# Mutations at a nanobody interface with a nucleotidyltransferase domain protein

A glutamate ends the chain of the target, a nucleotidyltransferase domain protein from Eubacteriales. The site studied here took in this acidic residue, the strand leading to it and nearby helices. The binder was a 126-residue nanobody, numbered sequentially rather than by an antibody scheme.

Target sequence: MKMHSQEQIQTITKEIVDEVIQLLQENVYKIVLYGSYARGDFTKESDIDVLILLNCDKEQVMKYRKQISRLSSRIGLKNDVEVSLLLRDRETFEKQGDTLPFYKNVKKEGVALYE

Starting nanobody: QVQLVESGGGLVQPGGSLRLSCAASGSNFGLKVMGWYRQAPGKQRELVAHIYVSGNTKYADSVKGRFTISRDNAKNTVYLQMNSLKPEDTAVYYCNERNSFVGSRGSVNRGSSNSWGQGTQVTVSS

A model of the two together, with the target as the first chain:
Amino acid sequence: MKMHSQEQIQTITKEIVDEVIQLLQENVYKIVLYGSYARGDFTKESDIDVLILLNCDKEQVMKYRKQISRLSSRIGLKNDVEVSLLLRDRETFEKQGDTLPFYKNVKKEGVALYE
Amino acid sequence: QVQLVESGGGLVQPGGSLRLSCAASGSNFGLKVMGWYRQAPGKQRELVAHIYVSGNTKYADSVKGRFTISRDNAKNTVYLQMNSLKPEDTAVYYCNERNSFVGSRGSVNRGSSNSWGQGTQVTVSS
């Protein structure tokens, strides 16, 4: 597995943003890079971790999960990297963002790709 | 320690153009949200433009269509092309590197998460 340059990361993240916006349109609140790629300490084995925050409710979020899973697999295969797209409603993120370790880490280390 | 150095400011007539540059000295430049802010005398510092890791951009309404932010990750540099300049654009322009998602607003942890340059003066006058 190949280490990605900053230019390659820009290209892959742009593809993620463009495809997510095309699929989810006005429902997208924010798209956030987190994990080792956001910290800059990624390795060739690291996933590109992305959180997609939606304005819709939890039930609507669940309806998009299969489509998002297929999207992550397609982009991952094309770019020879594991892509993890996590879908959450805005309300849950805002309510739990200062209590759950995962959300605290995203707020601390996350890097906006779209807002 | 990230250092941000702006350049390209100056005096220009209304309708003119300027290109600002900001050189960053840190690592992982391409993994950071970069931006330009400005501060006119007696006013608060305001956002002009952001450019995200993905290359997507966001602009203040007052500059849309006239200003273009761009980045060159190979040179660790962010640019602001300013066209159709107006007297209202007169300000000190600051380069900004956002260090975390929560540094923008609305978090319990509201400590400083941005790095700022020293600024470059832009003056638009007849």
């Amino acid at each position: 597995m190949k280490m990605h340059s900053q230019e390659q990361i820009q290209t892959i993240t742009k593809e993620i943003v463009d495809e997510v916006i095309q699929l989810l349109q006005e429902n997208v609140y924010k798209i956030v890079l987190y994990g080792s790629y956001a910290r800059g300490d990624f390795t060739k084995e690291s996933d590109i971790d992305v959180l997609i925050l939606l304005n819709c409710d939890k039930e609507q979020v669940m309806k998009y999960r299969k489509q998002i899973s297929r999207l992550s697999s397609r982009i991952g295969l094309k770019n020879d990297v594991e892509v993890s797209l996590l879908l959450r409603d805005r309300e849950t993120f805002e309510k739990q963002g200062d209590t759950l370790p995962f959300y605290k880490n995203v707020k601390k280390e996350g890097v906006a790709l779209y807002e | 320690q990230v250092q941000l150095v702006e350049s390209g400011g100056g005096l220009v007539q209304p309708g003119g153009s300027l290109r600002l540059s900001c050189a960053a000295s840190g690592s992982n430049f391409g993994l950071k949200v970069m931006g330009w802010y400005r501060q006119a005398p007696g006013k608060q510092r305001e956002l002009v433009a952001h450019i995200y890791v993905s290359g997507n951009t966001k602009y203040a309404d007052s500059v849309k269509g006239r200003f273009t932010i761009s980045r060159d990750n190979a040179k660790n540099t962010v640019y602001l092309q300013m066209n159709s300049l107006k007297p209202e654009d007169t300000a000190v322009y600051y380069c900004n590197e956002r260090n975390s998602f929560v540094g923008s607003r609305g978090s319990v942890n509201r400590g400083s998460s941005n790095s700022w340059g020293q600024g470059t003066q832009v003056t638009v006058s007849s």

All structures and changes in binding were computational predictions, and none was measured.

Initially, the nanobody's CDR1 loop met target Gln6, Ile9 and Ala112, while CDR2 lay against target Thr13, Lys14 and the terminal strand. From CDR3, Arg98 formed a salt bridge with target Glu115, and Phe101 rested among target Lys30, Val32, Phe93, Lys107 and Gly110. Every mutation was in the nanobody, and each variant was built on and compared with the incumbent, the best design up to that point.

## 1. Positions 52, 54 and 101

For the variant combining Tyr52 to Asp, Ser54 to Asn and Phe101 to Pro, predicted binding strength shrank sharply. No reliable complex emerged. The mutations removed two interface rings and put an acid where Tyr52 had hydrogen-bonded to target Glu115, but their effects could not be separated.

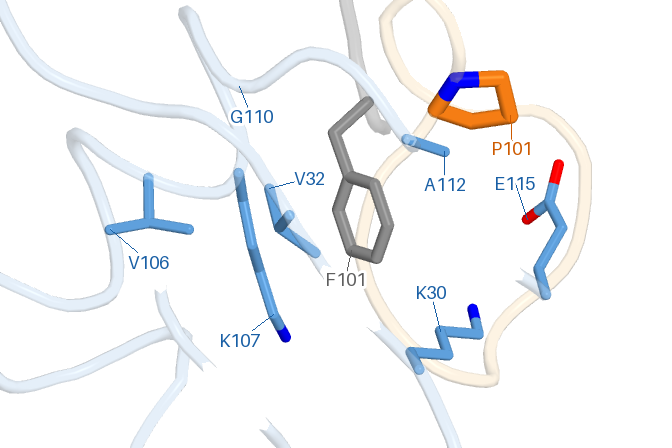
Phe101 to Pro with target Lys30, Val32, Lys107 and Gly110, showing the old side chain in gray, the new in orange and target residues in blue. Here and below, any dashes link polar atoms that lie close in one sampled model; the text goes by what most predictions agree on, which may be fewer bonds.

## 2. Position 108

Introducing Val108 to His gave no appreciable shift in predicted binding. This CDR3 valine had only grazed target Asp98, and histidine found no lasting partner, so the incumbent stayed.

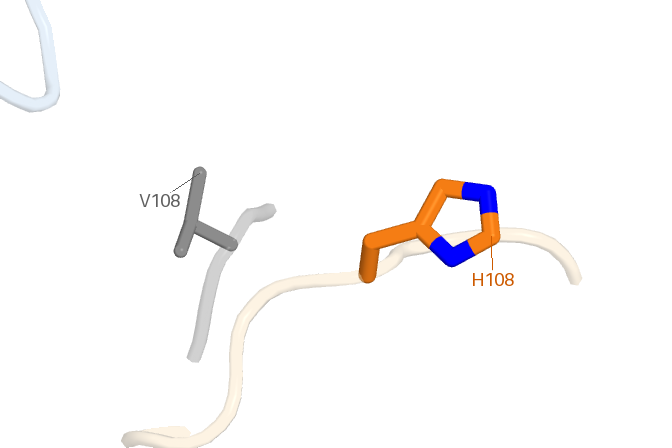
Val108 to His, with the old binder laid onto the new pose and no target residue near enough to draw.

## 3. Position 54

The Ser54 to Asp variant's modelled grip was far looser than before. In CDR2, serine had touched target Thr13 and Lys14 and hydrogen-bonded to the Leu113 backbone. Aspartate kept only the Lys14 contact and sat near target Asp18, suggesting that charge repulsion compounded the lost bond.

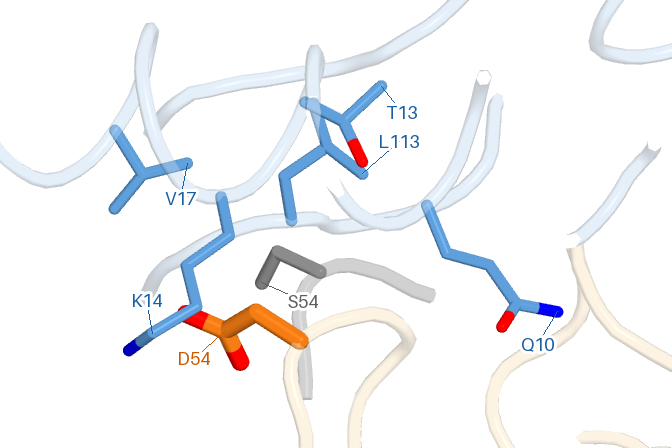
Ser54 to Asp with target Thr13, Lys14, Val17 and Leu113.

## 4. Position 102

Relative to the incumbent, Val102 to Ser was predicted to bind worse. The CDR3 valine had merely brushed target Lys107, and serine made no regular contact. Although neighbouring Phe101 gained target Val106, the contacts did not explain the decline.

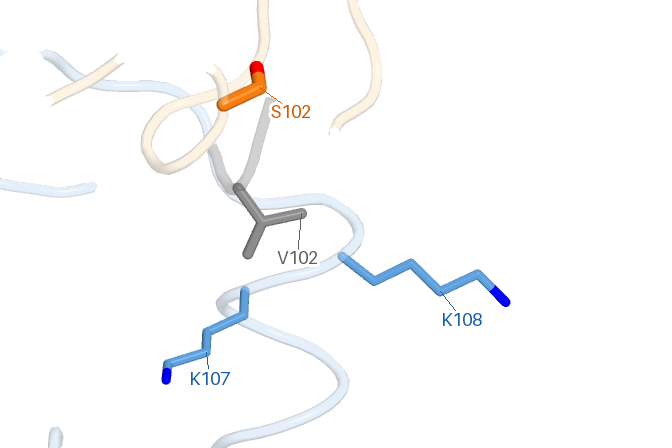
Val102 to Ser with target Lys107 and Lys108.

## 5. Position 33

For the Val33 to Asp variant, predicted binding strength grew, and it became the incumbent. Valine in CDR1 had simply leaned on target Ala112, whereas aspartate hydrogen-bonded to that residue's backbone, probably satisfying an exposed amide on the strand. Nanobody Ser27 and Ser100 also gained hydrogen bonds, to target Gln6 and the Lys107 backbone respectively.

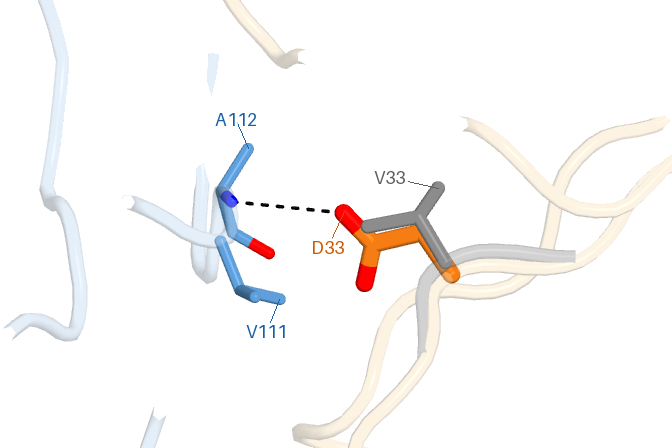
Val33 to Asp with target Val111 and Ala112.

## 6. Positions 54, 100 and 113

Introducing Ser54 to Val, Ser100 to Ala and Ser113 to Gly improved predicted binding, and all three were carried forward. Val54 gave up serine's hydrogen bond but lay against target Thr13, Lys14 and Leu113, whose carbon-rich surfaces plausibly suited it.

Ala100 traded serine's bond to the target Lys107 backbone for a seat among Val32, Gly110, Val111 and Ala112, with its main chain bonded to Lys30 and Gly110. Nanobody position 113 remained away from the target. Elsewhere, nanobody Asn28 gained target Tyr37 and Gly40, while the Arg98 salt bridge lapsed. No single mutation could be credited.

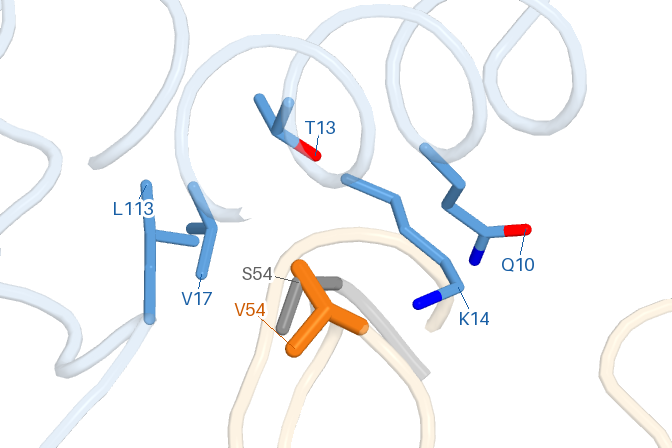
Ser54 to Val with target Thr13, Lys14, Val17 and Leu113.

## 7. Position 99

The Asn99 to Gln variant's computed grip was looser than before. Asparagine in CDR3 had hydrogen-bonded to the backbone of target Lys107 and Lys108, but glutamine scarcely touched Lys108. Its extra methylene probably misplaced the amide, and nanobody Ala100 also lost its bond to target Gly110.

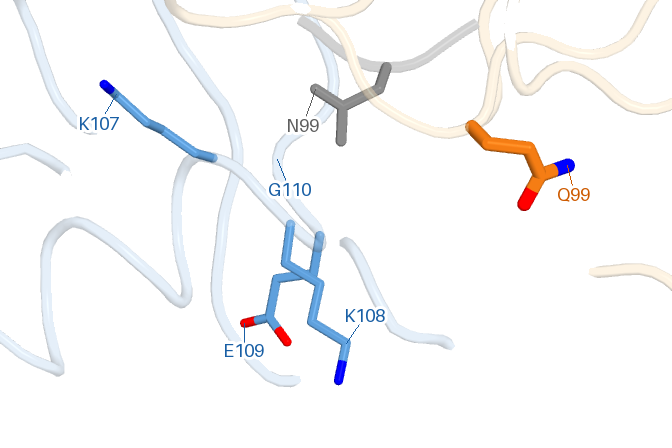
Asn99 to Gln with target Lys107, Lys108, Glu109 and Gly110.

## 8. Positions 31, 33 and 53

Relative to the incumbent, Leu31 to Phe, Asp33 to Trp and Val53 to Leu together were predicted to bind far worse. Phe31 kept target Gln6 and Ile9 but lost Tyr37, Trp33 forfeited the bond to target Ala112, and Leu53 still met target Leu113. Nanobody Asn28 and Lys32 lost their bonds to the target backbone. Added bulk may have displaced CDR1, though no mutation was isolated.

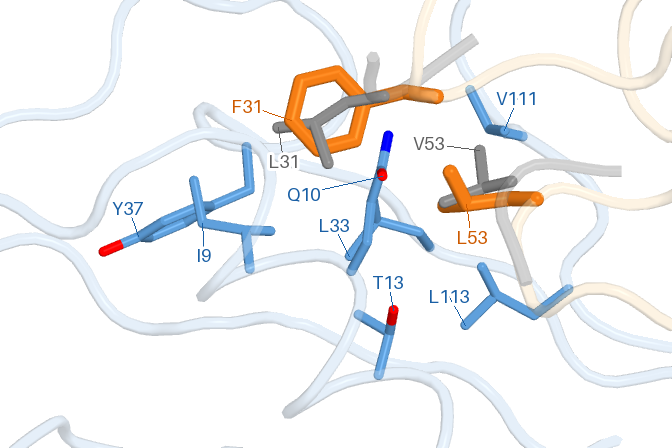
Leu31 to Phe and Val53 to Leu with target Ile9, Gln10, Tyr37 and Leu113.

## 9. Position 31

For the Leu31 to Ile variant, predicted binding strength shrank greatly. Leucine had touched target Gln6, Ile9 and Tyr37, whereas isoleucine reached only Ile9, and nanobody Asn28 lost its bond to the Tyr37 backbone. Since the two residues are isomers, shape apparently mattered beyond hydrophobicity.

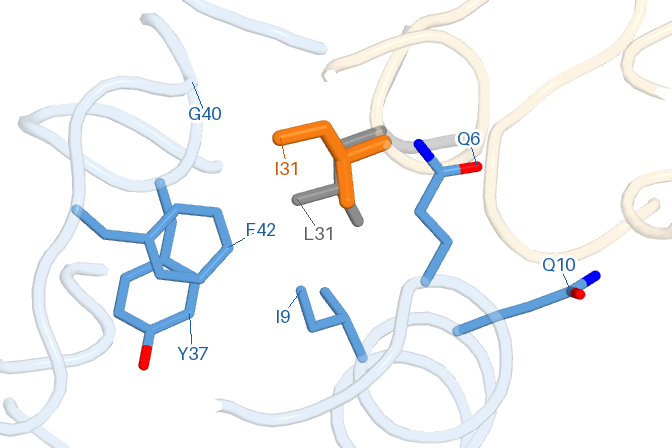
Leu31 to Ile with target Gln6, Ile9, Tyr37 and Phe42.

## 10. Position 105

Introducing Arg105 to His left predicted binding essentially unchanged, and the incumbent stood. The CDR3 arginine had only skimmed target Lys107 and histidine made no persistent contact, consistent with a peripheral position.

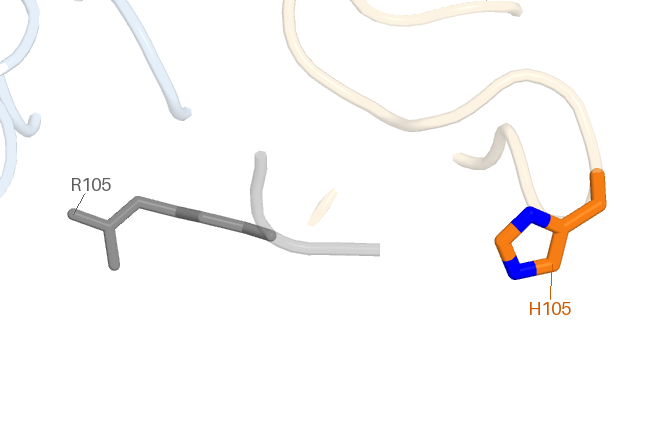
Arg105 to His, with the old binder laid onto the new pose and no target residue within drawing range.

## 11. Position 28

The Asn28 to Asp variant's predicted grip was much looser, and it could not be placed confidently. Asparagine in CDR1 had touched target Gly40 and hydrogen-bonded to Gln6 and the Tyr37 backbone. Aspartate has nearly the same shape but cannot donate a side-chain hydrogen bond, which a backbone carbonyl there probably required.

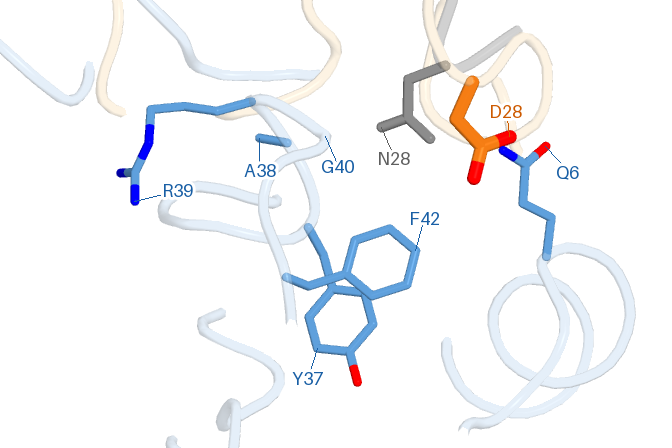
Asn28 to Asp, laid onto the earlier pose, with target Gln6, Tyr37, Ala38 and Gly40.

## 12. Position 34

Relative to the incumbent, Met34 to Gln was predicted to bind better, and it was carried forward. Neither residue engaged the target consistently, so the effect was presumably indirect, perhaps through the seating of CDR1. Nanobody Leu31 gained target Phe42, Val53 gained target Gln10, and the Arg98 salt bridge returned, although Asn99 lost its bond to target Lys107.

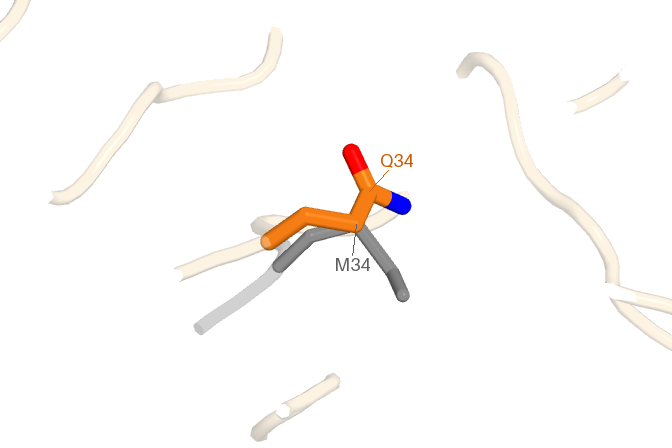
Met34 to Gln, with no target residue close enough to draw.

## 13. Position 100

For the Ala100 to Pro variant, computed binding strength fell steeply. The nanobody adopted a different pose, with proline against target Leu113 instead of Val32, Val111 and Ala112. Proline lacks an amide hydrogen and constrains the chain, which probably prevented alanine's main-chain bonding to target Lys30 and Gly110.

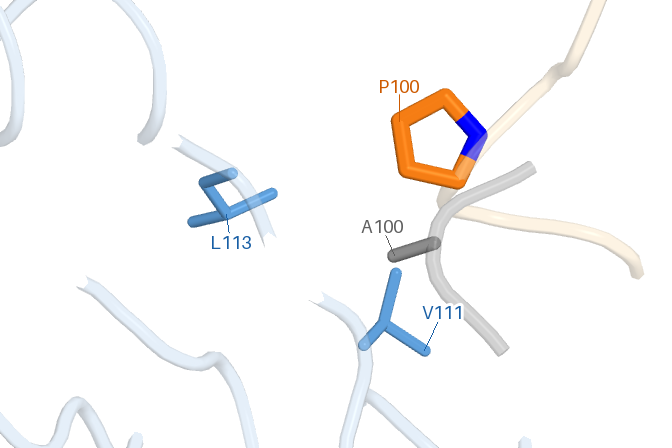
Ala100 to Pro, with the old binder laid onto the new pose, beside target Val111 and Leu113.

## 14. Position 31

Introducing Leu31 to Lys brought a large decline in predicted binding, with no dependable pose. Leucine had nestled among target Gln6, Ile9, Tyr37 and Phe42, a largely nonpolar pocket that was unlikely to compensate for burying a charge.

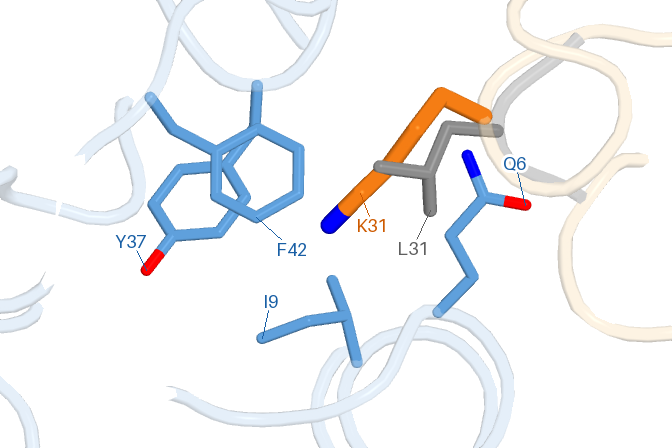
Leu31 to Lys, laid onto the earlier pose, with target Gln6, Ile9, Tyr37 and Phe42.

## 15. Positions 33, 98 and 109

With Asp33 to Pro, Arg98 to Pro and Asn109 to Thr, the modelled grip was far looser. Pro33 touched target Val111 in place of bonding to Ala112, Pro98 lost the salt bridge to target Glu115, and nanobody position 109 stayed clear of the target. Nanobody Asn28 also lost its hydrogen bonds. Either proline could have distorted its loop, but their contributions were unresolved.

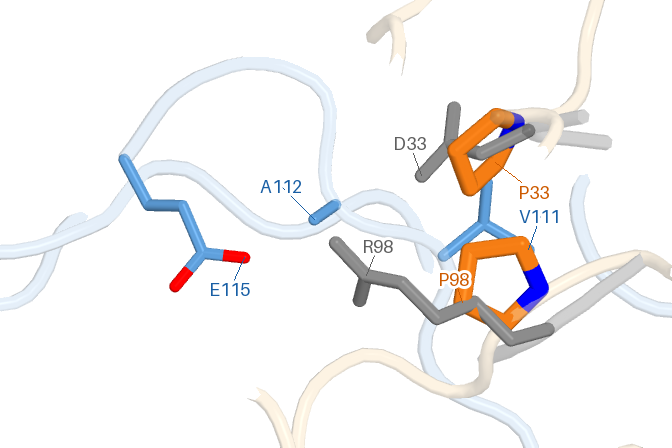
Asp33 to Pro and Arg98 to Pro with target Val111, Ala112 and Glu115.

## 16. Positions 28, 99 and 111

Relative to the incumbent, Asn28 to Asp, Asn99 to Gln and Gly111 to Ser together were predicted to bind far worse. No credible complex formed. Both asparagines had bonded to the target backbone, whereas Gly111 had no steady partner. The first two mutations had each been unfavourable alone, so the serine's effect remained unknown.

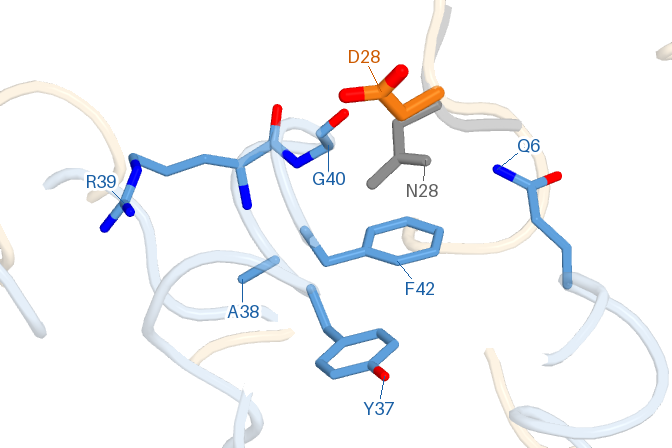
Asn28 to Asp, laid onto the earlier pose, with target Gln6, Tyr37, Ala38 and Gly40.

## 17. Position 29

For the Phe29 to Asn variant, predicted binding strength dropped markedly. Phenylalanine had hardly touched target Gln6, while asparagine met target Gly40. Nanobody Leu31 gained contacts, but Asn28 lost its bonds to target Gln6, Tyr37 and Ala38, suggesting that the ring had held CDR1 in shape.

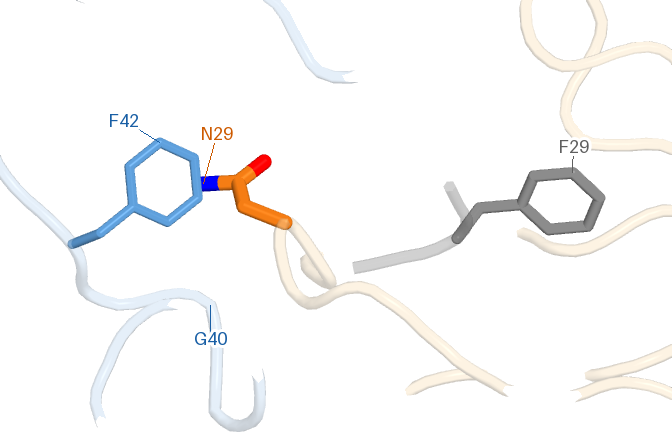
Phe29 to Asn, with the old binder laid onto the new pose, beside target Gly40 and Phe42.

## The resulting design and what the site favoured

The best design was variant 12, carrying Val33 to Asp, Met34 to Gln, Ser54 to Val, Ser100 to Ala and Ser113 to Gly. Its interface was modelled with confidence, and it was predicted to bind far better than the starting nanobody.

Final nanobody: QVQLVESGGGLVQPGGSLRLSCAASGSNFGLKDQGWYRQAPGKQRELVAHIYVVGNTKYADSVKGRFTISRDNAKNTVYLQMNSLKPEDTAVYYCNERNAFVGSRGSVNRGSGNSWGQGTQVTVSS

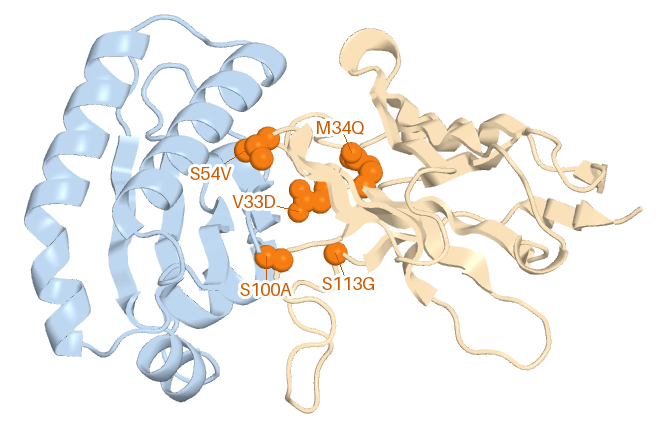
The whole final complex, with the target pale blue, the binder pale orange and side chains differing from the start as orange spheres.

The predictions favoured short polar side chains matched to the target's exposed backbone: nanobody Asn28 for target Tyr37 and Ala38, Asp33 for target Ala112, and Asn99 for target Lys108. They also favoured leucine at nanobody position 31, in the pocket lined by target Ile9, Tyr37 and Phe42, with Phe29 and Gln34 apparently helping indirectly.

Small nonpolar residues suited nanobody positions 54 and 100, though these were introduced only together. Nanobody Phe101 lay among target Val32, Leu53, Phe93 and Val106, while Tyr52 and Arg98 met target Glu115, but none of these three was tested alone.

The predictions argued against acids at nanobody positions 28 and 54, isoleucine or lysine at 31, a longer amide at 99 and proline at 100. They also disfavoured replacing Phe29 or Val102 with a small polar residue, despite how little either touched the target.